# Nanobody substitutions at a helical site on the toxin HicA

A tyrosine near the end of a helix marks this site on HicA, a toxin from an Actinomycetes bacterium. Beside it lie phenylalanines, aliphatic side chains and a few charged residues. The binder is a nanobody (VHH) of 126 residues. All structures and binding effects described here are calculated, and none is measured.

Target, possibly one domain of the full protein: MKKIEKSLRNLRNNPENAQFAELLAVCVYFFGKPHRHGGSHIVFRTGLLEDPRIVIQARGKSAMGYQVRQLLMLIDKMERDSSHD

Starting nanobody: QVQLQESGGGLVQAGGSLRLSCAASGSISSLDGMGWYRQAPGKEREFVAGIPGFSISKYADSVKGRFTISRDNAKNTVYLQMNSLKPEDTAVYYCAVLRSEGILQALTNIDGYDYWGQGTQVTVSS

This is the structural model for those sequences.
């Protein structure tokens, strides 16, 4: 099973208990190399006008659940936009 | 090594439809990006449509609403459904495979594609 596919499945199945490494890996796959801008924040440029940035940060080994949901909502939006075109 | 075989090209009248297929074989992953590019005589090869390993697709502005890219990961095959064809769609259409982080941005970067098919001719007559 491919690592990114498994990570995305894990994020979808349990966003509130997701590992930060998995959130980071999925973001890197879609959006590329992040920018670090002060403190613990990691920033990705999405290339999307309405959602130009995704910001994530670790809490220990864990992802923050709302950031996982934010990523998943963006992925779902991109899939919807692809199916309407 | 990845080998790509396009099919489905041909001659069609303006307003018509064609469906292109591209079968990939060799060392290919469901996470690799697949795309369609085209080259008309005297022009540079240009992006048409691309898709990563997920149901997210990108299109050139000139084909949005007319063309649909899709992918069957079980067959490692990508398709391009081309509707409402115009004479300016006349070109050789190439399938290509991309391995990259930042896959969504990379789909439109021609220099990032490592493997290319032989091309299939699409000719749209008025």
């Amino acid at each position: 099973m491919k690592k990114i596919e498994k990570s995305l499945r894990n994020l979808r199945n349990n966003p509130e208990n997701a590992q930060f490494a998995e959130l980071l890996a999925v973001c890197v796959y879609f959006f590329g190399k992040p920018h670090r801008h002060g403190g613990s924040h990691i920033v990705f440029r999405t290339g999307l006008l309405e959602d130009p940035r995704i910001v994530i940060q670790a809490r220990g080994k864990s992802a923050m659940g709302y950031q996982v949901r934010q990523l998943l909502m963006l992925i779902d939006k991109m899939e919807r936009d692809s199916s309407h075109d | 090594q990845v080998q790509l075989q396009e099919s489905g090209g041909g001659l069609v009248q303006a307003g018509g439809s064609l469906r292109l297929s591209c079968a990939a074989s060799g060392s290919i992953s469901s996470l690799d990006g697949m795309g369609w590019y085209r080259q008309a005589p005297g022009k540079e090869r240009e992006f048409v449509a691309g898709i990563p390993g997920f149901s997210i697709s990108k299109y050139a502005d000139s084909v949005k609403g007319r063309f649909t890219i899709s992918r069957d990961n079980a067959k490692n095959t990508v398709y391009l459904q081309m509707n409402s064809l115009k004479p300016e769609d006349t070109a050789v259409y190439y399938c290509a495979v991309l391995r990259s982080e930042g896959i969504l941005q990379a789909l439109t970067n021609i220099d990032g594609y490592d493997y290319w098919g032989q091309g299939t001719q699409v000719t749209v007559s008025s």

Numbering runs sequentially along each chain and follows no antibody scheme. Every substitution is in the nanobody, and target residues are labelled as such. Each variant is made from the parent, the best design so far, and replaces it only by scoring above it.

## CDR3 and CDR2 around the helix end

Variant 1 changes glycine 102 to serine, isoleucine 103 to aspartate and leucine 104 to glycine, and predicted binding is far weaker. In the parent, this CDR3 stretch forms backbone-to-backbone hydrogen bonds with target Val28, Tyr29 and Phe30. Ile103 lies against target Tyr29 and Phe30, and Leu104 against target Phe30, Phe31 and Met78. The variant has no reliable pose, plausibly because a charge and a missing side chain suit this hydrophobic surface poorly.

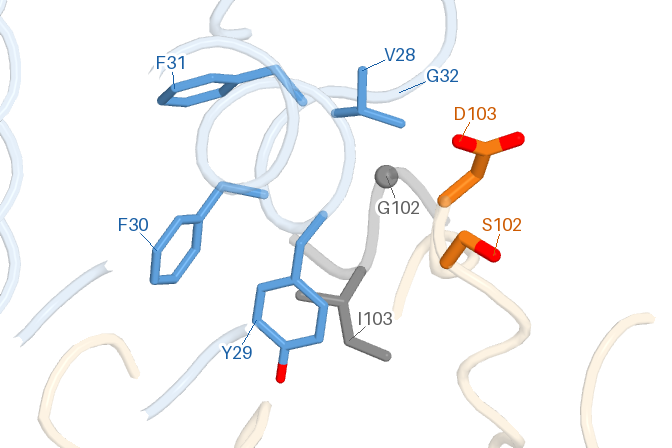
Glycine 102 to serine and isoleucine 103 to aspartate, laid onto the parent's pose near target Val28 to Gly32, with old side chains gray, new ones orange and target residues blue. These views use one predicted model apiece and draw its polar contacts as dashes; the description keeps to bonds found in a majority of the models.

Phenylalanine 54 to alanine with serine 57 to glycine, variant 2, scores far below the parent. Phe54 in CDR2 fills a hydrophobic patch formed by target Ile4, Leu8, Tyr29 and Phe30, while Ser57 hydrogen-bonds to target Ser82. Both side chains are cut back and no dependable pose remains. Losing the ring seems costlier, but neither change is tested alone.

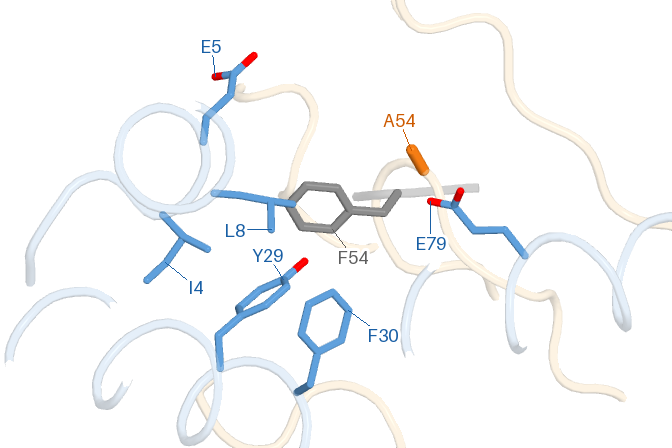
Phenylalanine 54 to alanine, with target Ile4, Leu8, Tyr29 and Phe30.

Variant 3 combines serine 30 to arginine, serine 57 to threonine and glycine 102 to valine, and the modelled interaction gets much weaker. The parent's Ser30 hydrogen-bonds to target Glu5, but the variant cannot be placed with confidence. One possible cause is the branched valine, at a position where the CDR3 backbone meets the target directly.

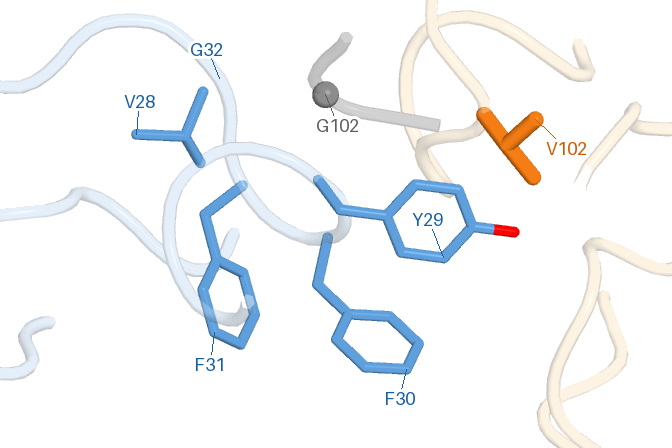
Glycine 102 to valine, laid onto the parent's pose beside target Val28 to Gly32.

With glycine 102 to phenylalanine alone, in variant 4, predicted binding is far weaker. The pose again becomes uncertain, and here one position is responsible. Glycine probably supplies the close approach or the backbone angles needed to bond with target Val28 and Tyr29.

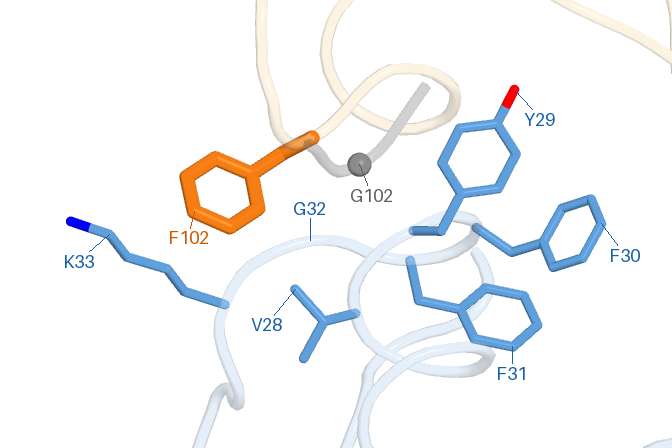
Glycine 102 to phenylalanine beside target Val28 to Lys33.

Variant 5, proline 52 to lysine with serine 57 to threonine, scores well below the parent. Pro52 only grazes target Tyr29, so lost contact hardly explains why no clear pose emerges. Threonine keeps a hydroxyl, whereas lysine adds a long, charged chain and removes a ring that may shape CDR2.

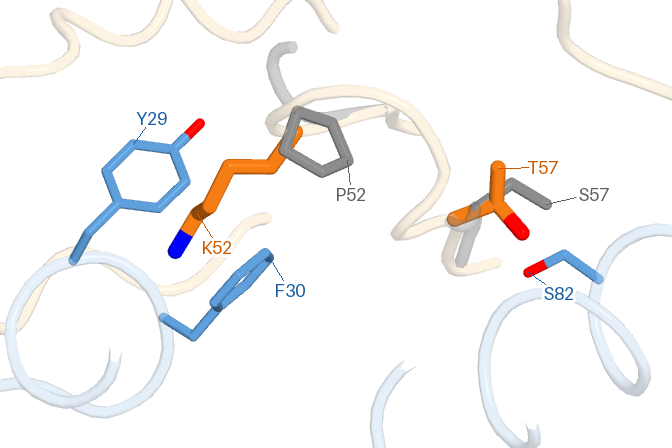
Proline 52 to lysine and serine 57 to threonine, laid onto the parent's pose near target Tyr29, Phe30 and Ser82.

## The polar rim and the N-terminal helix

Serine 55 to arginine, variant 6, makes the modelled interaction stronger and is carried forward. Both residues have only marginal contact with target Glu79 and Ser82, so the contacts do not explain the gain. A positive charge near the glutamate may help at a distance.

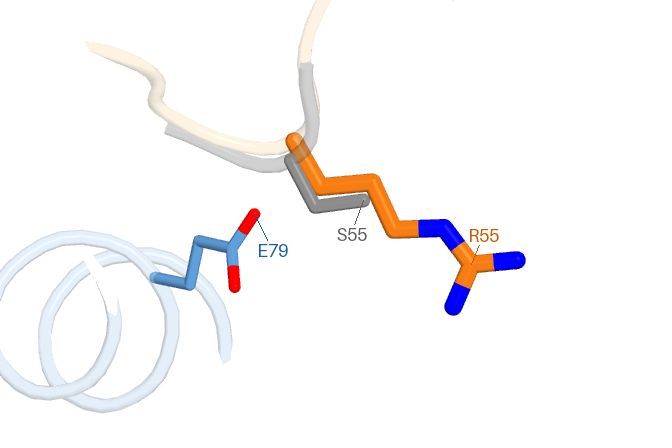
Serine 55 to arginine near target Glu79.

Variant 7 changes leucine 31 to tryptophan and glutamate 101 to tyrosine, and scores below the parent. Trp31 keeps the leucine's contacts with target Ile4, Glu5 and Tyr29, hydrogen-bonds to that glutamate and leaves target Lys2. Tyr101 stays against target Val28 and also reaches target Met1. Meanwhile Phe54 shifts from target Ile4, Glu5 and Tyr29 toward target Ile75 and Glu79, suggesting that the added bulk displaces it.

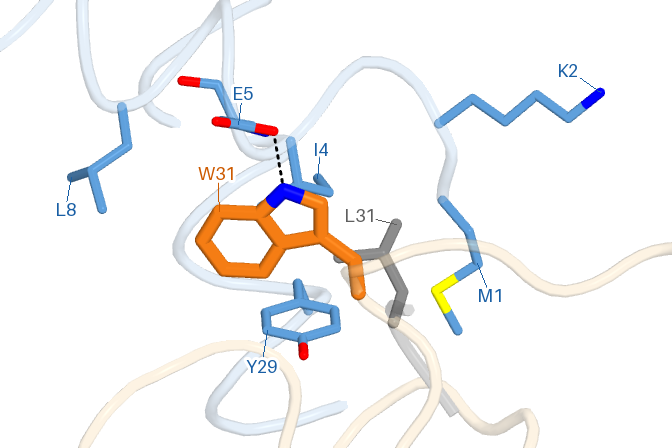
Leucine 31 to tryptophan among target Lys2, Ile4, Glu5 and Tyr29.

Serine 29 to aspartate, glycine 53 to leucine and serine 57 to threonine give variant 8 stronger predicted binding, and it becomes the parent. Leu53 keeps the glycine's backbone hydrogen bond to target Tyr29 and adds side-chain contact with target Lys2, Glu5 and Tyr29. Thr57 rests against target Ser82, and Asp29 brushes target Lys2, an opposite charge. CDR1 also rearranges: Asp32 takes over from Leu31 in bonding to target Tyr29, and framework Asn73 bonds to target Glu5. The leucine plausibly fills empty space, though the three substitutions share the credit.

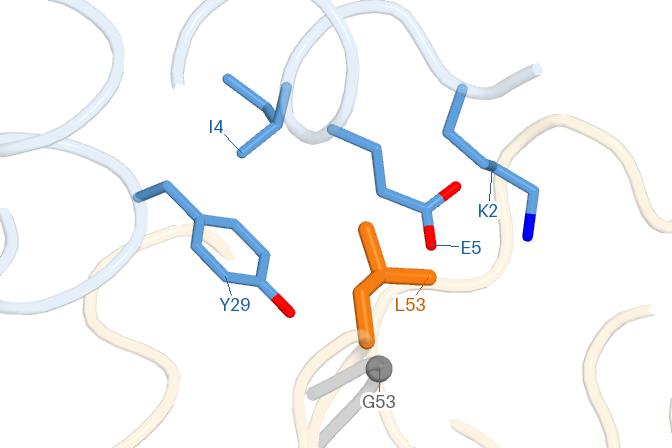
Glycine 53 to leucine against target Lys2, Ile4, Glu5 and Tyr29.

## The aromatic centre and its neighbours

In variant 9, leucine 53 to proline and isoleucine 103 to valine leave predicted binding far weaker. Both original residues touch target Tyr29, and the variant has no trustworthy pose. Proline shortens the side chain and constrains a backbone that bonds to this tyrosine, which may distort CDR2.

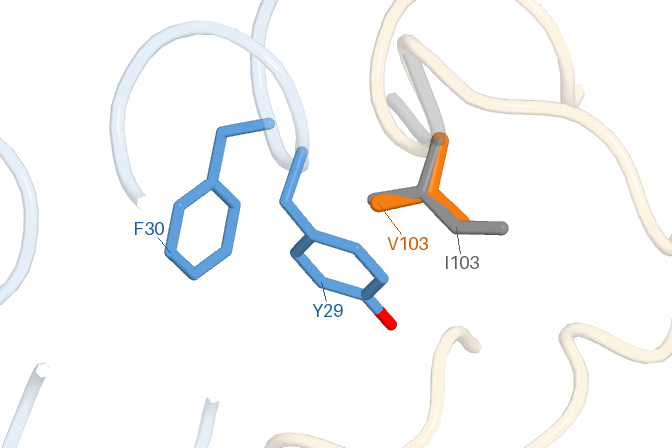
Isoleucine 103 to valine beside target Tyr29 and Phe30.

Variant 10 carries only isoleucine 103 to valine and scores far below the parent. Val103 keeps the backbone bonds and side-chain contacts with target Tyr29 and Phe30. However, Leu53 loses its hold on the tyrosine and Phe54 leaves target Glu5, while Gln105 gains a bond to the backbone of target Arg45. In this parent, removing a methyl group appears to unsettle the neighbouring loop.

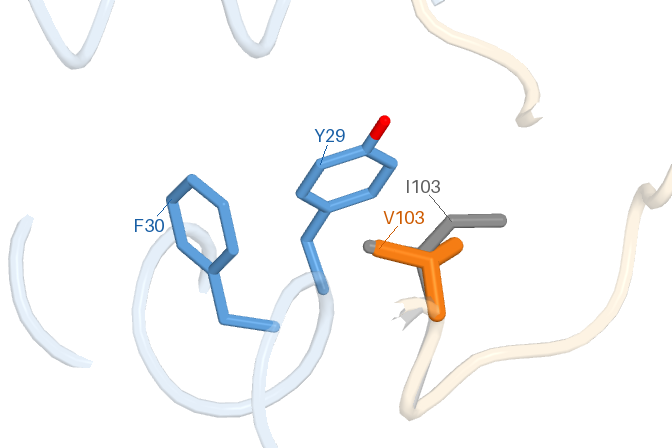
Isoleucine 103 to valine, with target Tyr29 and Phe30.

For variant 11, arginine 55 to threonine, glutamate 101 to aspartate and glycine 102 to serine, the modelled interaction gets much weaker. The favourable arginine is gone, the side chain against target Val28 is shorter, and the pose is unresolved. Every replacement of Gly102 has ended this way, which makes the serine the leading suspect.

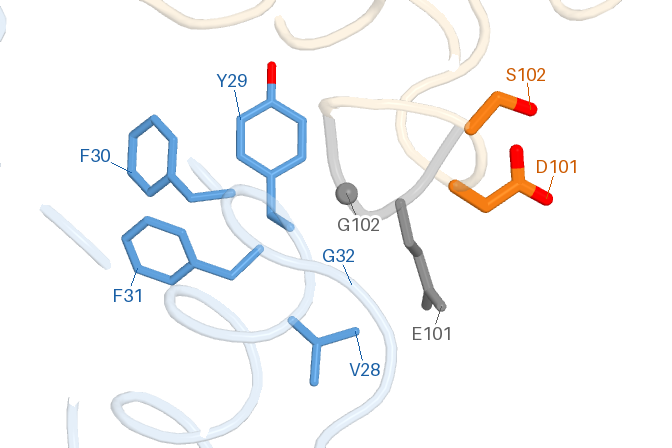
Glycine 102 to serine and glutamate 101 to aspartate, laid onto the parent's pose near target Val28 to Gly32.

Variant 12 changes leucine 53 to isoleucine, isoleucine 56 to glutamine and isoleucine 103 to methionine, and predicted binding is far weaker. The parent's Ile56 lies against target Phe30, Met78 and Glu79. Glutamine puts a polar amide on that largely hydrophobic surface, and the other changes reshape side chains beside target Tyr29. Any of these could explain the lack of a settled pose.

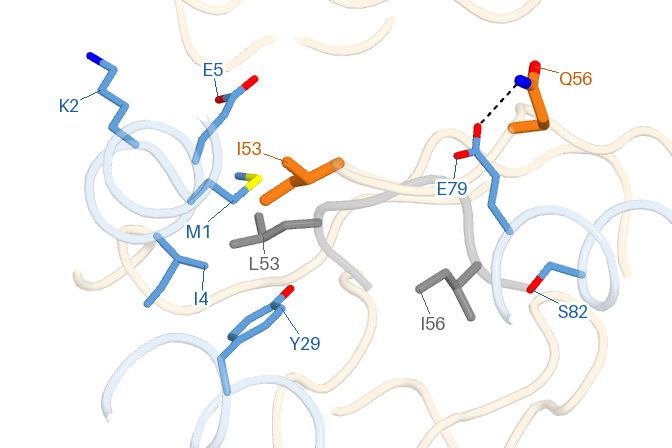
Leucine 53 to isoleucine and isoleucine 56 to glutamine, with target Lys2, Glu5, Tyr29 and Glu79.

Isoleucine 28 to asparagine, isoleucine 56 to valine and leucine 104 to phenylalanine put the score of variant 13 far below the parent's. Position 28 has no steady contact either way, and Val56 keeps the isoleucine's partners. Phe104 retains its backbone bond, but its ring trades target Phe30 and Phe31 for target Leu48, and Phe54 loses target Ile4 and Glu5. The ring may be too large for the leucine's niche.

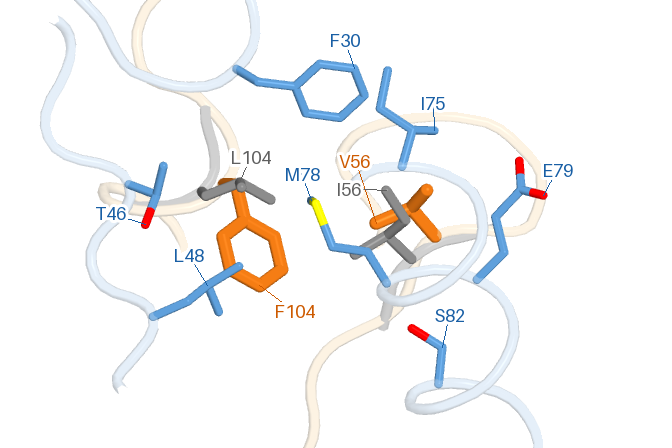
Isoleucine 56 to valine and leucine 104 to phenylalanine near target Phe30, Leu48 and Met78.

## CDR1 and the edges of the site

Variant 14, with leucine 31 to isoleucine, arginine 55 to asparagine and glutamate 101 to glycine, has much weaker predicted binding. Ile31 lacks the leucine's backbone hydrogen bond to target Lys2, Asn55 gives up the charge near target Glu79, and Gly101 only skims target Val28. Several small losses may add up.

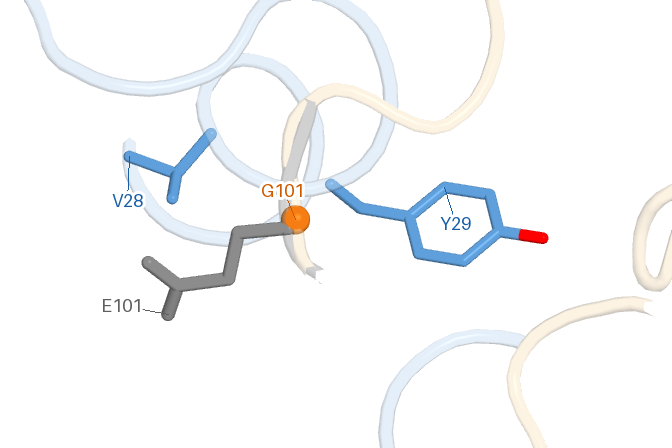
Glutamate 101 to glycine beside target Val28 and Tyr29.

When proline 52 to isoleucine, threonine 57 to leucine and serine 100 to glycine are combined in variant 15, the modelled interaction gets weaker. Leu57 still holds target Ser82, and position 100 stays marginal. Pro52 now sits against target Tyr29 in the parent, but Ile52 only brushes it, and Asp32 and Leu53 lose their backbone bonds to it. New CDR1 contacts with target Lys2 and Ile4 apparently fail to compensate.

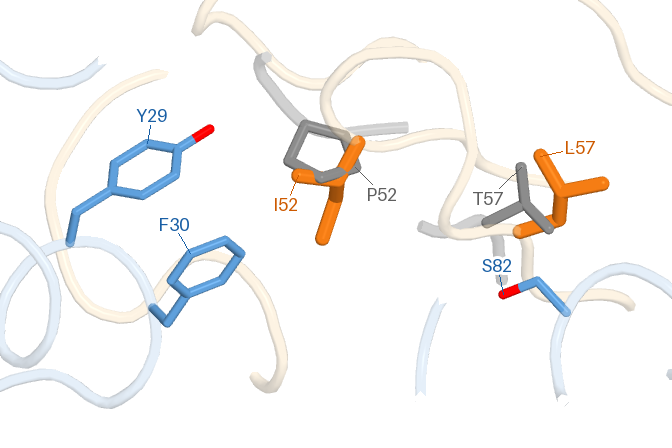
Threonine 57 to leucine and proline 52 to isoleucine, with target Tyr29, Phe30 and Ser82.

Leucine 31 to arginine alone, variant 16, scores far below the parent. The backbone bond to target Lys2 gives way to glancing contact with target Met1 and Tyr29, and neighbouring Asp32 loses the tyrosine. Leucine probably helps position CDR1, and a positive charge near the lysine may add to the cost.

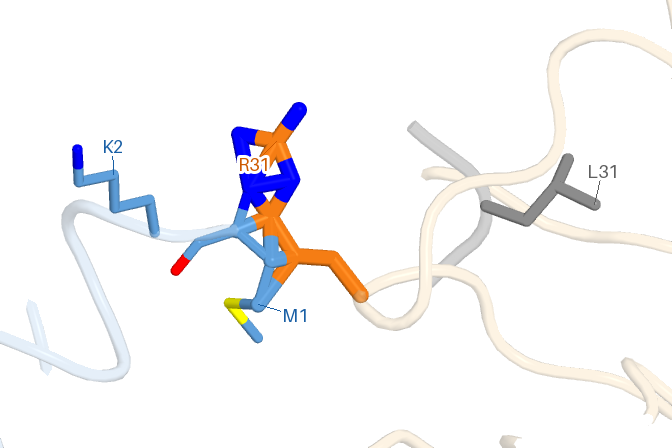
Leucine 31 to arginine near target Met1 and Lys2, with the parent laid onto the variant's pose.

Variant 17 pairs aspartate 32 to asparagine with isoleucine 103 to valine, and predicted binding is stronger, so both are kept. Asn32 still holds target Tyr29, Val103 still holds target Tyr29 and Phe30, and Asn73 loses its bond to target Glu5, so the contacts do not explain the gain. Because valine alone scores far lower on the same parent, Asn32 makes the difference, although it is untested without valine. A neutral amide may be easier than a carboxylate to bury beside the tyrosine.

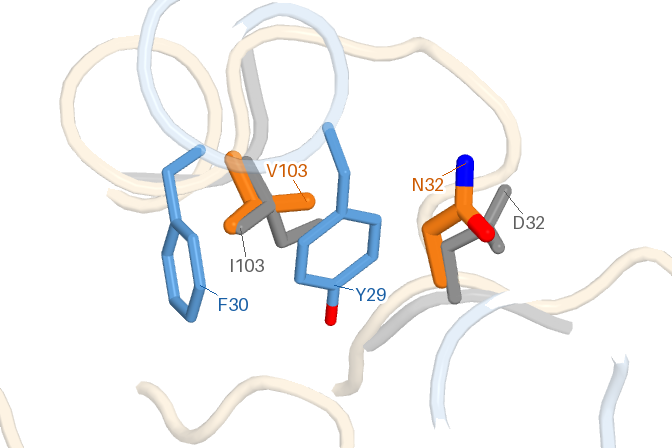
Isoleucine 103 to valine and aspartate 32 to asparagine beside target Tyr29 and Phe30.

Leucine 31 to isoleucine, phenylalanine 54 to tyrosine and leucine 104 to phenylalanine make the modelled interaction weaker in variant 18. Tyr54 gains hydrogen bonds to target Arg12 and Glu79 but leaves target Ile4, Glu5 and Tyr29. Ile31 again loses the bond to target Lys2, and Phe104 again turns toward target Leu48. The new polar bonds seem not to repay these losses.

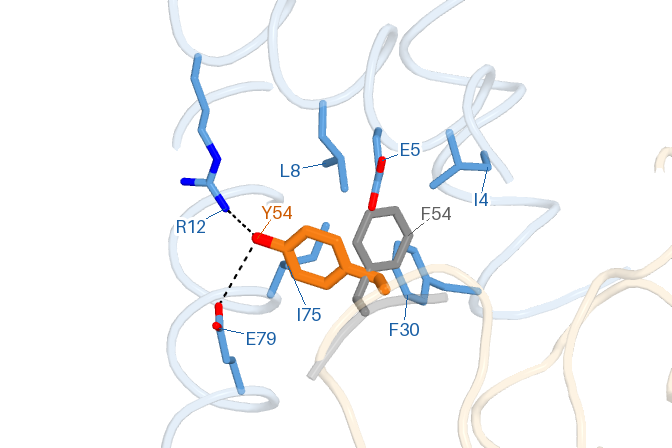
Phenylalanine 54 to tyrosine among target Leu8, Arg12, Phe30, Ile75 and Glu79.

## What the site favours

Variant 17 is the best design overall, with a confidently modelled interface and predicted binding far stronger than at the start. It carries Asp29, Asn32, Leu53, Arg55, Thr57 and Val103.

Final nanobody: QVQLQESGGGLVQAGGSLRLSCAASGSIDSLNGMGWYRQAPGKEREFVAGIPLFRITKYADSVKGRFTISRDNAKNTVYLQMNSLKPEDTAVYYCAVLRSEGVLQALTNIDGYDYWGQGTQVTVSS

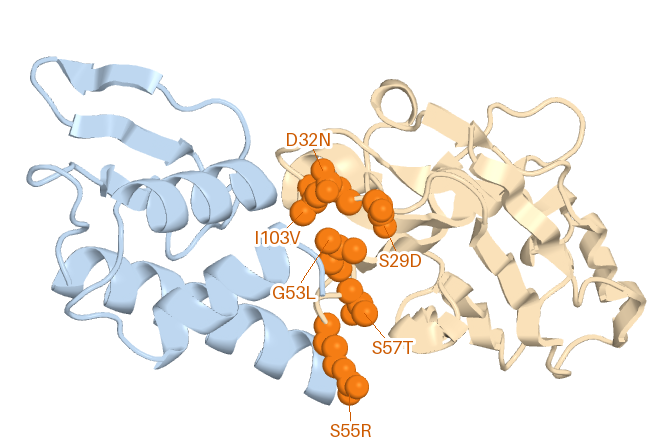
The final complex, with the target pale blue, the nanobody pale orange and side chains that differ from the start as orange spheres.

The predictions favour a binder that surrounds target Tyr29 and Phe30 with backbone hydrogen bonds and closely fitted hydrophobic side chains. CDR3 needs glycine at 102, a branched aliphatic residue at 103 and leucine at 104, with valine at 103 favoured only alongside Asn32. In CDR2, the preferred set is Pro52, Leu53 against target Lys2 and Tyr29, Phe54 in the hydrophobic patch, and Ile56 against target Phe30 and Met78.

At the rim, the best model places Arg55 near target Glu79, Thr57 on target Ser82 and framework Arg71 in a salt bridge with target Glu5. The backbones of Ile28, Asp29 and Leu31 bond to target Lys2.

The predictions argue against any side chain at 102 and against arginine at 31. Less directly, from combined substitutions, they disfavour charged or polar groups in the hydrophobic centre and larger rings at 31, 54 or 104. A new contact seems worth little if it pulls neighbouring residues away from target Tyr29.